The binder covered an exposed β-strand edge at the N-terminus of a RelE/ParE family toxin from Actinomycetes, together with the helices beside it. Interface scores calculated on predicted structures underlie every verdict here, so neither structures nor outcomes were measured.

Target: MALFTIEVEPEVRDWLRTLPPREFGVVDVHVGNLAEQSHLLRMPLARPLREGVQELRFTLPPRQVRITYYFAGDTRIVLLTTFCKTRQNERDQVNRAIEVKRICEQSHQPAAHDFSRKG

Starting binder, a 69-residue minibinder: QPLPDDEEISMTFDFRDDDGRSATVNVVETGGRLILRVRARDRSSAISVFPKFGPIALRLMDALKEAAQ

This is the structural model for those sequences.
Amino acid sequence: MALFTIEVEPEVRDWLRTLPPREFGVVDVHVGNLAEQSHLLRMPLARPLREGVQELRFTLPPRQVRITYYFAGDTRIVLLTTFCKTRQNERDQVNRAIEVKRICEQSHQPAAHDFSRKG
Amino acid sequence: QPLPDDEEISMTFDFRDDDGRSATVNVVETGGRLILRVRARDRSSAISVFPKFGPIALRLMDALKEAAQ
Repeated sequence: MALFTIEVEPEVRDWLRTLPPREFGVVDVHVGNLAEQSHLLRMPLARPLREGVQELRFTLPPRQVRITYYFAGDTRIVLLTTFCKTRQNERDQVNRAIEVKRICEQSHQPAAHDFSRKG
Repeated sequence: QPLPDDEEISMTFDFRDDDGRSATVNVVETGGRLILRVRARDRSSAISVFPKFGPIALRLMDALKEAAQ
């Protein structure tokens, strides 16, 4: 049996929803390649950033797309944020992705057991 | 009647590629996150279905969410 998991944070999910099917297909190929190659994916397709956050890199012409992600264990990949590369936006985007990862890790760790569900 | 807090929407898809390899994909949306779990006999089978899964499954998930609202 083989298992892998892609988890998609709301920002990336909402962004995927905006894409026409052809562009979604391109994203799907790149995310699939990430799932296949895992930690072996390198520049120019993937770039390590800071604090375990990495970025997946590709073009949806004319946009240079980035999807930030991290490995949550051996079989889980979490897509955190997405943005289009501009000349001056990388530092803020890296900081934002790190913050989303911190929030995501808190939700997926033992503290995630304290769900108060009232029906 | 509907209580959307903690609502979980789950769908399961079975895929088969042109070479006869198959996988099961479970798509879950919960707490605002989308979770895709792929299961197959081996990693090659799990990866082979991924490009066919994405656009169709997410569009179906969105359609079901719109219908529920």

The binder's third strand paired with the target's edge through backbone hydrogen bonds from Ala2 to Val8. Its first helix lay against target Phe4, Ala35 and Glu36, and its second against Leu16, Arg17 and Phe24. Each step mutated the incumbent, the best binder so far, and was compared with it.

Step 1 combined p.Arg41Pro and p.Arg43Leu. Loop residue Arg41 had made a backbone hydrogen bond with target Met1, while Arg43, in the first helix, had bonded to the backbone of target Ala35 and Glu36. The variant ranked higher and became the incumbent. Pro41 only grazed the target, but Leu43 settled against its Phe4, His39 and Thr75. Nonpolar burial may have outweighed the lost bonds, though neither mutation was tested alone.

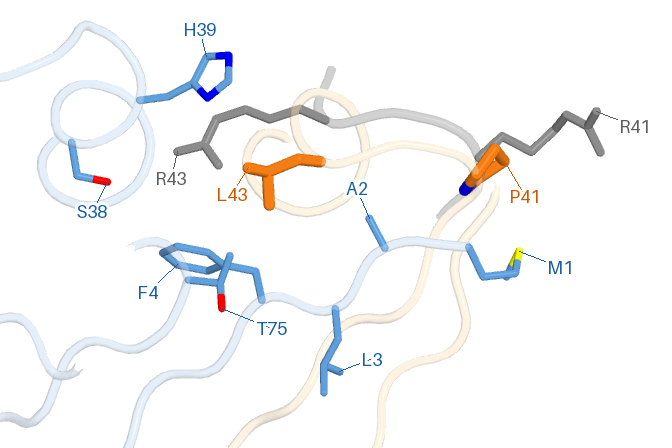
Mutations p.Arg43Leu and p.Arg41Pro near target Met1, Phe4, His39 and Thr75, with old side chains gray, new ones orange and target residues blue. Dashes in these pictures mark polar contacts in a single prediction; the text follows the consensus of the predictions, so the two can differ.

Step 2 made p.Glu29Gln in the second strand, where the glutamate had formed salt bridges with target Arg13 and Arg17. The mutation was predicted to be harmful. Glutamine, similar in size but neutral, scarcely reached Arg13, suggesting that the charge mattered.

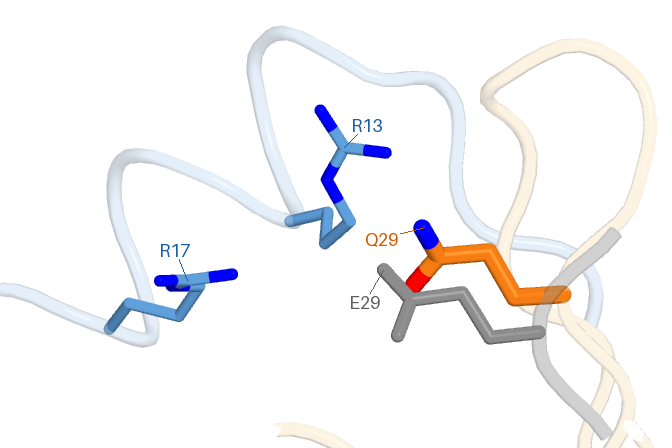
Mutation p.Glu29Gln beside target Arg13 and Arg17.

Step 3 brought p.Gly32Tyr, p.Leu58Val and p.Arg59Met. The backbone of loop residue Gly32 had bonded to target Arg13; in the second helix, Leu58 had touched target Leu16 and Phe24, and Arg59 target Pro21. By the model, binding became far less likely, with no reliable placement. Tyrosine may have strained a turn suited to glycine, but the blame could not be apportioned.

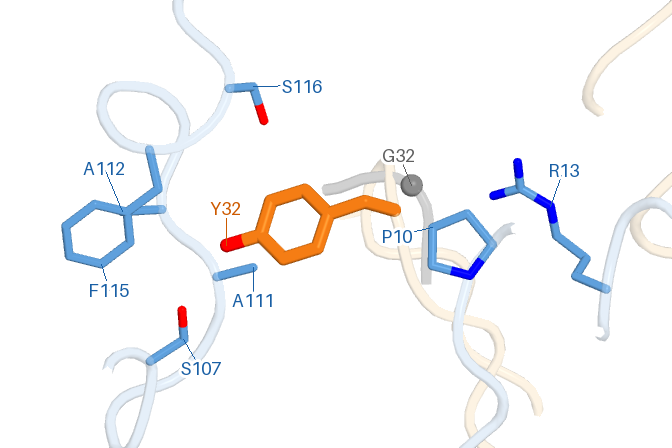
Mutation p.Gly32Tyr near target Pro10 and Arg13.

Step 4 tried p.Leu36Ile, p.Ile56Glu and p.Asp62Glu. Leu36 had paired with the backbone of target Ile6. In the second helix, Ile56 had no consistent partner, and Asp62 had a salt bridge with target Arg17. This design ranked far lower. The model could not dock it confidently, leaving no contacts to explain why.

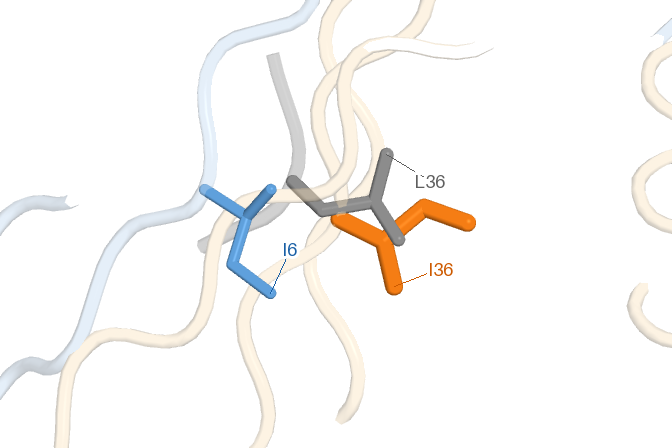
Mutation p.Leu36Ile by target Ile6, overlaid on the incumbent's pose.

Step 5 paired p.Leu34Met with p.Lys65Glu. Leu34, on the pairing strand, had bonded to the backbone of target Val8 and touched Val8 and Arg13; Lys65, in the second helix, had sat near the like-charged target Arg17. The pair ranked lower. Met34 kept those contacts and Glu65 gained a salt bridge with Arg17, while binder Ile47 lost target His39. An attractive new charge pair was evidently not enough.

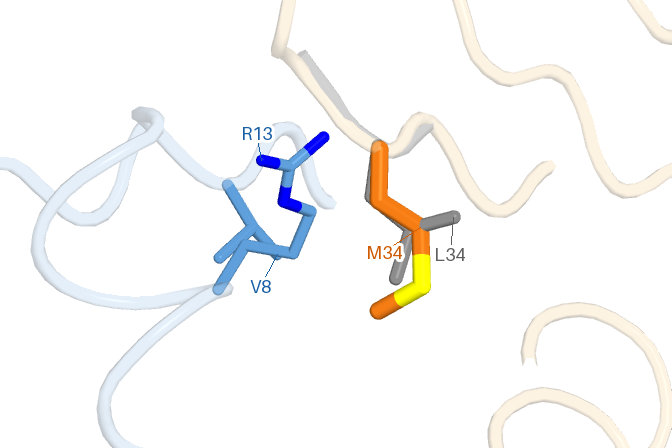
Mutation p.Leu34Met against target Val8 and Arg13.

Step 6 introduced p.Leu36Asp and p.Arg39Phe along the pairing strand, where Leu36 had bonded to target Ile6 and Arg39 had rested on target Met1. Together they were predicted to be very harmful, and no trustworthy complex emerged. Aspartate favors strands poorly and is costly to bury, making it a plausible culprit.

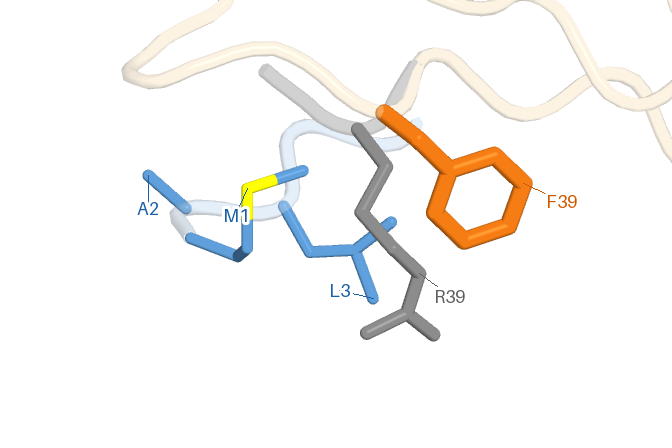
Mutation p.Arg39Phe near target Met1 and Leu3, overlaid on the incumbent's pose.

Step 7 made p.Pro51Asn in the loop between the helices, where proline had touched target Gly32. The variant was less likely to bind, by the model. The binder shifted, bringing Asn51 onto target Asp28 and Val31 and pulling binder Ile47 off target Glu36 and His39. Proline's rigidity had perhaps held the first helix in position.

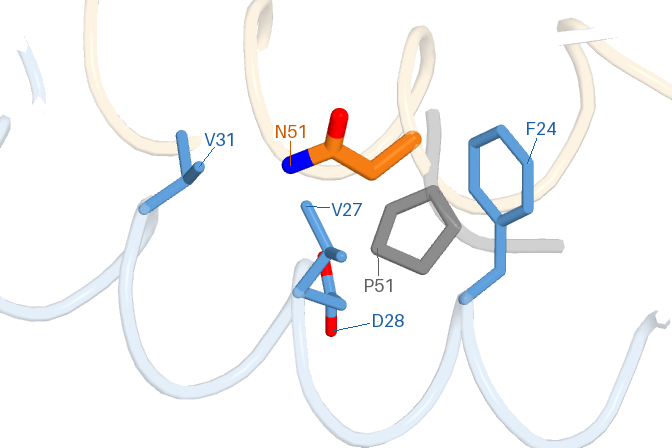
Mutation p.Pro51Asn near target Asp28 and Val31, with the old binder overlaid on the new pose.

Step 8 applied p.Leu43Asn and p.Ile47Leu to the first helix. Both original residues had contacted target Phe4 and His39, with Leu43 also reaching Thr75, and Ile47 reaching Ala35 and Glu36. The result ranked far lower and had no dependable binding mode. Polar asparagine may have covered Phe4 poorly, although its effect was not isolated.

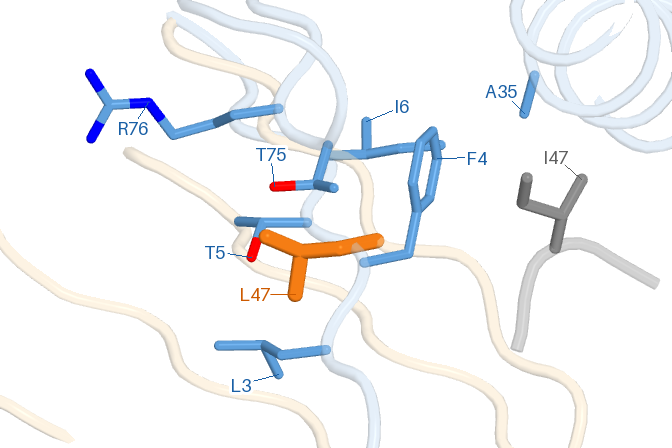
Mutation p.Ile47Leu near target Phe4 and Ala35, overlaid on the incumbent's pose.

Step 9 combined p.Ile47Arg, p.Pro55Arg and p.Asp62Glu. Ile47 had lain against target Phe4, Ala35, Glu36 and His39; Pro55, in the second helix, against Phe24 and Asp28; and Asp62 against Arg17. The set was predicted to be helpful, and all three were carried forward. Arg47 kept Phe4 and hydrogen-bonded to the backbone of Ala35 and Glu36, while Arg55 and Glu62 made no lasting target contact. Arginine could plausibly offer its aliphatic stem to the ring and its charged tip to carbonyls at the target helix's end.

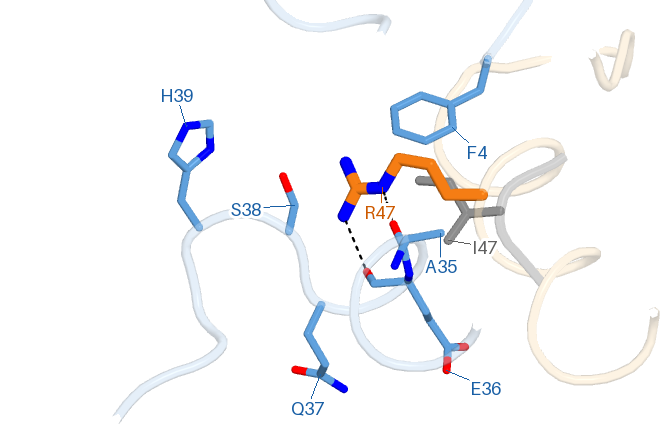
Mutation p.Ile47Arg among target Phe4, Ala35 and Glu36.

Step 10 tried p.Arg47His and p.Leu64Ile. Arg47 had spanned target Phe4 and the Ala35–Glu36 backbone, whereas Leu64, in the second helix, had only brushed target Arg17. The ranking fell far below the incumbent's. His47 touched only Glu36, and Ile64 had no regular partner. Histidine probably lacked arginine's reach, though the β-branched isoleucine could also have unsettled its helix.

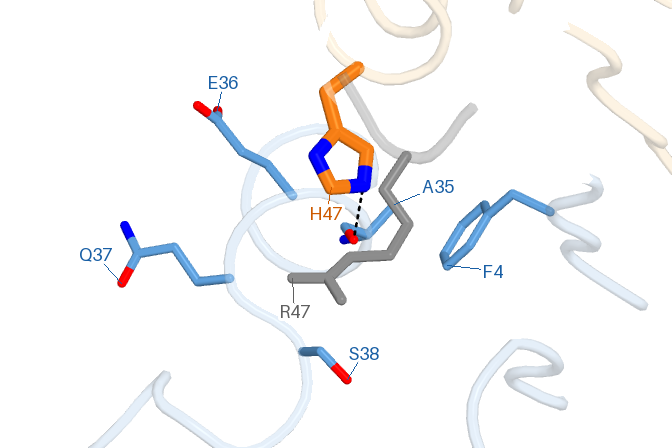
Mutation p.Arg47His near target Phe4, Ala35 and Glu36.

Step 11 brought p.Leu43Tyr, p.Phe50Glu and p.Ala57Ile. In the first helix, Leu43 had touched target Phe4 and Thr75, and Phe50 had covered Phe4, Ile6 and Ala35; in the second, Ala57 had met target Phe24. The model judged binding far less likely and found no convincing arrangement. Putting a carboxylate on that hydrophobic patch was the most obvious suspect.

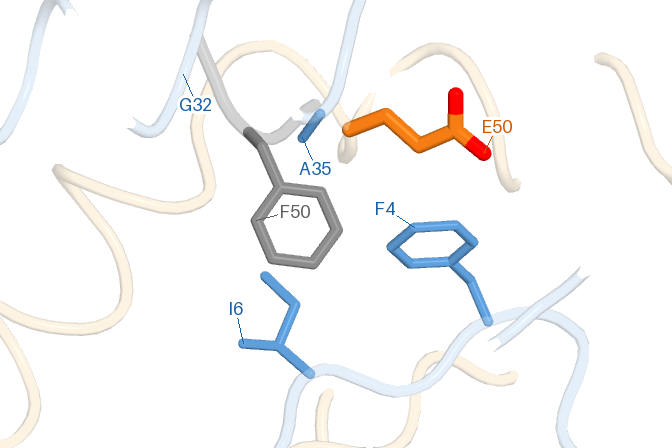
Mutation p.Phe50Glu facing target Phe4, Ile6 and Ala35.

Step 12 made the lone reversion p.Arg47Ile, removing the arginine that had touched target Phe4 and bonded to Ala35 and Glu36. It ranked lower. Isoleucine contacted Phe4, Glu36 and His39 but could not supply those hydrogen bonds, and binder Phe50 lost target Ala35. This supported a real share for Arg47 in the gain at step 9.

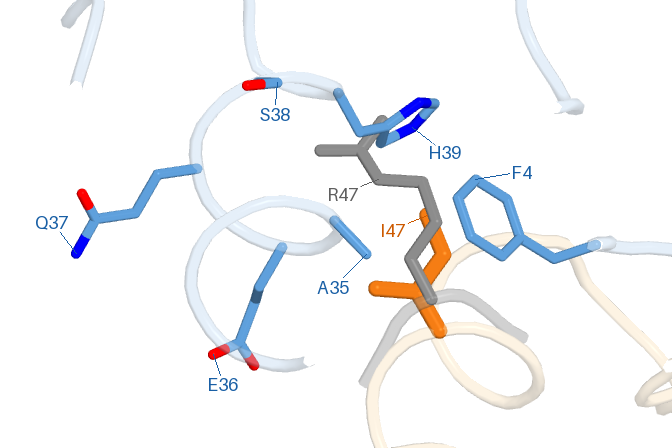
Mutation p.Arg47Ile near target Phe4, Glu36 and His39.

Step 13 introduced p.Leu36Trp, p.Val38Leu and p.Leu43Ile. Leu36 and Val38 had paired with the backbone of target Ile6 and Phe4, respectively, and Leu43 had rested on Phe4 and Thr75. The combination was predicted to be very harmful, and its position on the target was uncertain. Larger side chains may have crowded the junction of the strands.

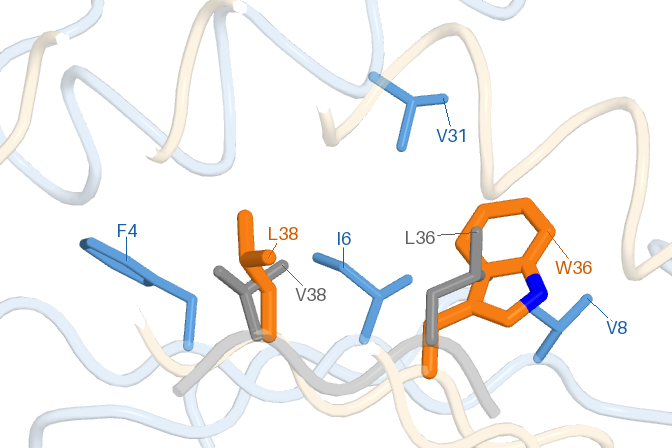
Mutations p.Leu36Trp and p.Val38Leu near target Phe4, Ile6 and Val8.

Step 14 applied p.Leu43Phe and p.Arg47Tyr to the two first-helix residues that had shared target Phe4. This variant ranked far lower. The binder moved, leaving Phe43 on target Ala2 and His39 and Tyr47 on Glu36, while binder Pro51 lost its contacts. Neither ring reached Phe4, suggesting that the pair fitted this space poorly.

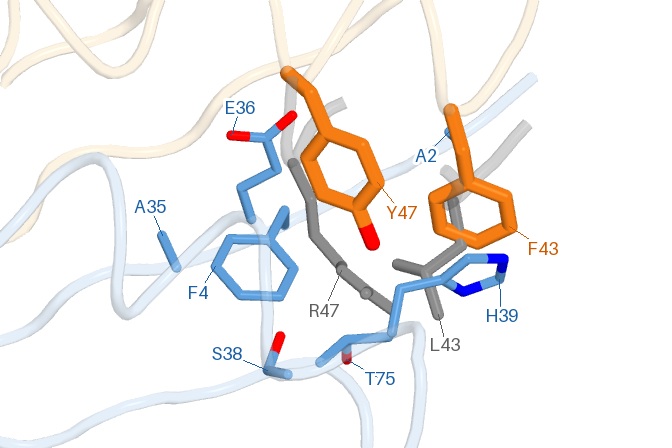
Mutations p.Arg47Tyr and p.Leu43Phe around target Ala2, Phe4, Glu36 and His39.

Step 15 paired p.Ile35Lys with p.Val38Glu. Ile35 had leaned on target Glu7, and Val38 had bonded to the backbone of target Phe4. Binding was far less likely, by the model, which could not settle on a pose. Lysine might have complemented Glu7, but the pair removed two good strand formers and probably put a charge near Phe4.

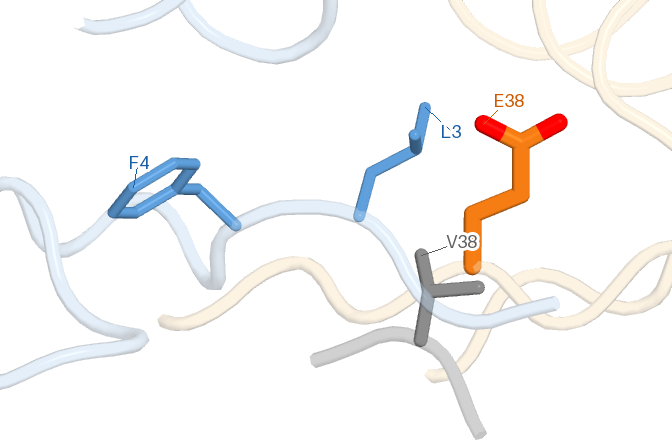
Mutation p.Val38Glu beside target Leu3 and Phe4.

Step 16 made p.Leu36Ile alone, at the residue paired with target Ile6. The design ranked far higher and became the incumbent. The backbone pairing persisted, and the gains appeared in the second helix: binder Ala57 met target Asp28, and Lys65 bonded to the backbone of target Leu19. Binder Leu34 meanwhile left target Arg13. Isoleucine's β-branching may have firmed up the strand and reseated that helix. With both Ile36 and Glu62 now accepted, p.Ile56Glu became the likeliest cause of the drop at step 4, albeit in a different background.

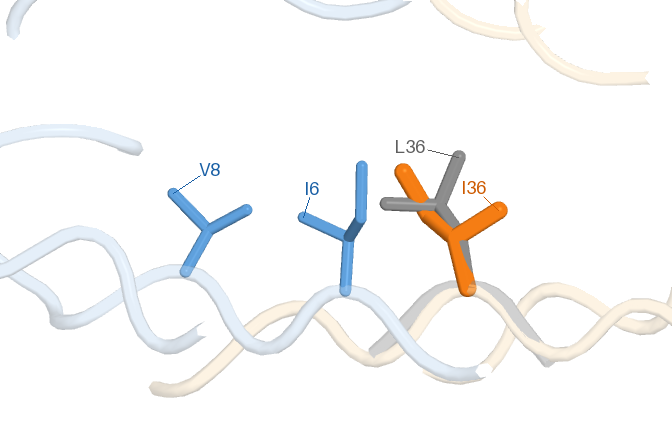
Mutation p.Leu36Ile next to target Ile6 and Val8.

Step 17 tested p.Leu34Met alone, where leucine had paired with and rested on target Val8. It was predicted to be very harmful. Methionine kept Val8 and added Arg13, but binder Leu64 lost target Arg13, and Lys65 lost its bonds to the backbone of target Arg17 and Leu19. The longer side chain may have displaced the second helix, and could have contributed to the decline at step 5.

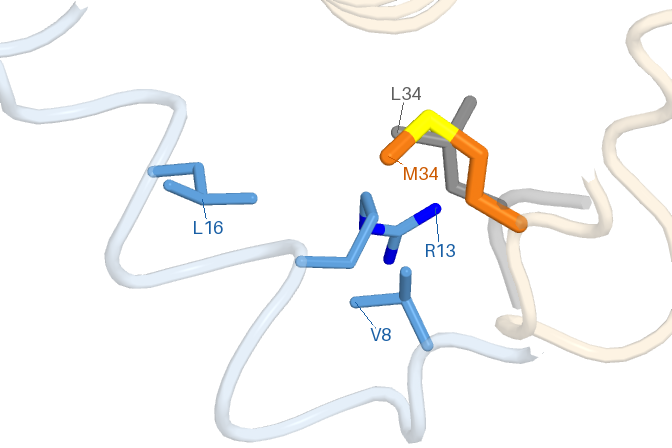
Mutation p.Leu34Met among target Val8, Arg13 and Leu16.

Step 18 combined p.Arg37Pro and p.Arg47Val. Arg37, on the pairing strand, had lain across target Leu3 and Thr5, and Arg47 against Phe4. The pair ranked far lower. The binder slid, Pro37 hardly met the target, Val47 touched only target Glu36, and binder Ala40 lost its backbone bond with target Ala2. Proline probably distorted the strand, while valine may have been too short for Phe4.

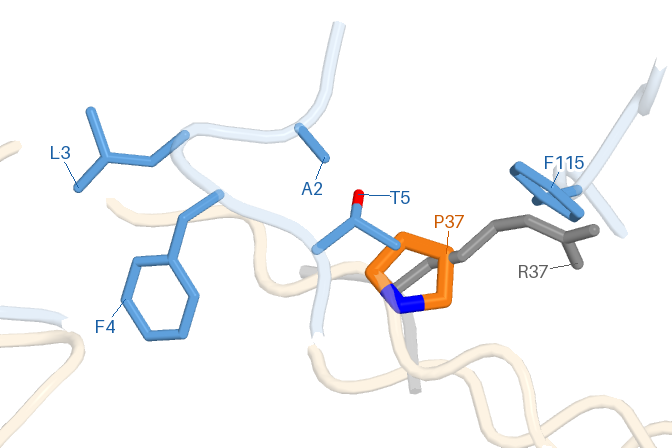
Mutation p.Arg37Pro near target Leu3, Phe4 and Thr5.

Step 19 tried p.Phe15Leu and p.Asp42Ser. Phe15, in the first strand, had no persistent target contact, and loop residue Asp42 had only skimmed target Ala2. The model found this variant far less likely to bind. Neither replacement gained a partner, yet binder Leu64 lost target Arg13, and Lys65 its bond to target Arg17. Contacts at the mutated sites did not explain this; altered packing within the binder was one possibility.

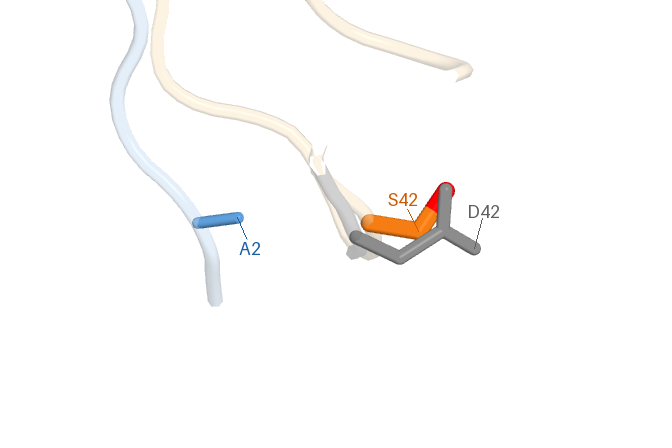
Mutation p.Asp42Ser beside target Ala2.

The best design came from step 16 and ranked far higher than the start, with a confidently predicted interface. It carried p.Leu36Ile, p.Arg41Pro, p.Arg43Leu, p.Ile47Arg, p.Pro55Arg and p.Asp62Glu.

Final binder: QPLPDDEEISMTFDFRDDDGRSATVNVVETGGRLIIRVRAPDLSSARSVFPKFGRIALRLMEALKEAAQ

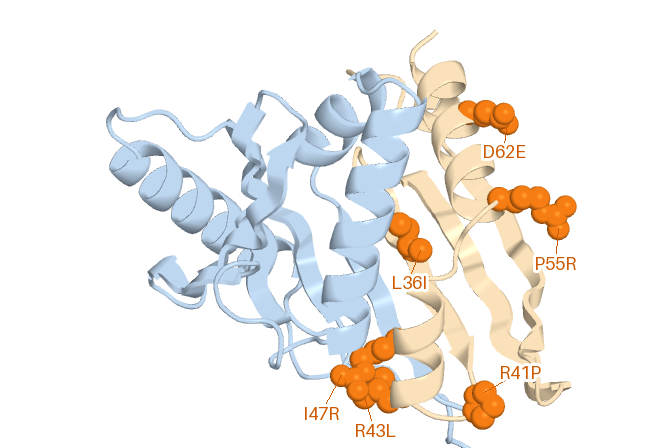
The final complex, with the target pale blue, the binder pale orange and side chains that differ from the start as orange spheres.

The predictions favored a regular strand pairing binder Leu34, Ile36, Val38 and Ala40 with target Val8, Ile6, Phe4 and Ala2. Isoleucine beat leucine at binder position 36, and leucine beat methionine at 34. Around target Phe4, they favored Leu43, aromatic Phe50 and long, flexible Arg47, although that arginine's backbone bonds were absent from the final model. They also favored rigid Pro51 and a negative charge at 29 facing target Arg13 and Arg17. In the binder's second helix, Leu60, Met61 and Leu64 covered target Phe24, while Lys65 bonded to the backbone of target Arg17 and Leu19.

The predictions disfavored proline in the pairing strand, charge or extra bulk at binder positions 36 and 38, acid at 50, rings or short side chains at 47, and changes that loosened the second helix. Most of those warnings came from combined mutations, so they were less certain than the single substitutions at 29, 34, 36, 47 and 51.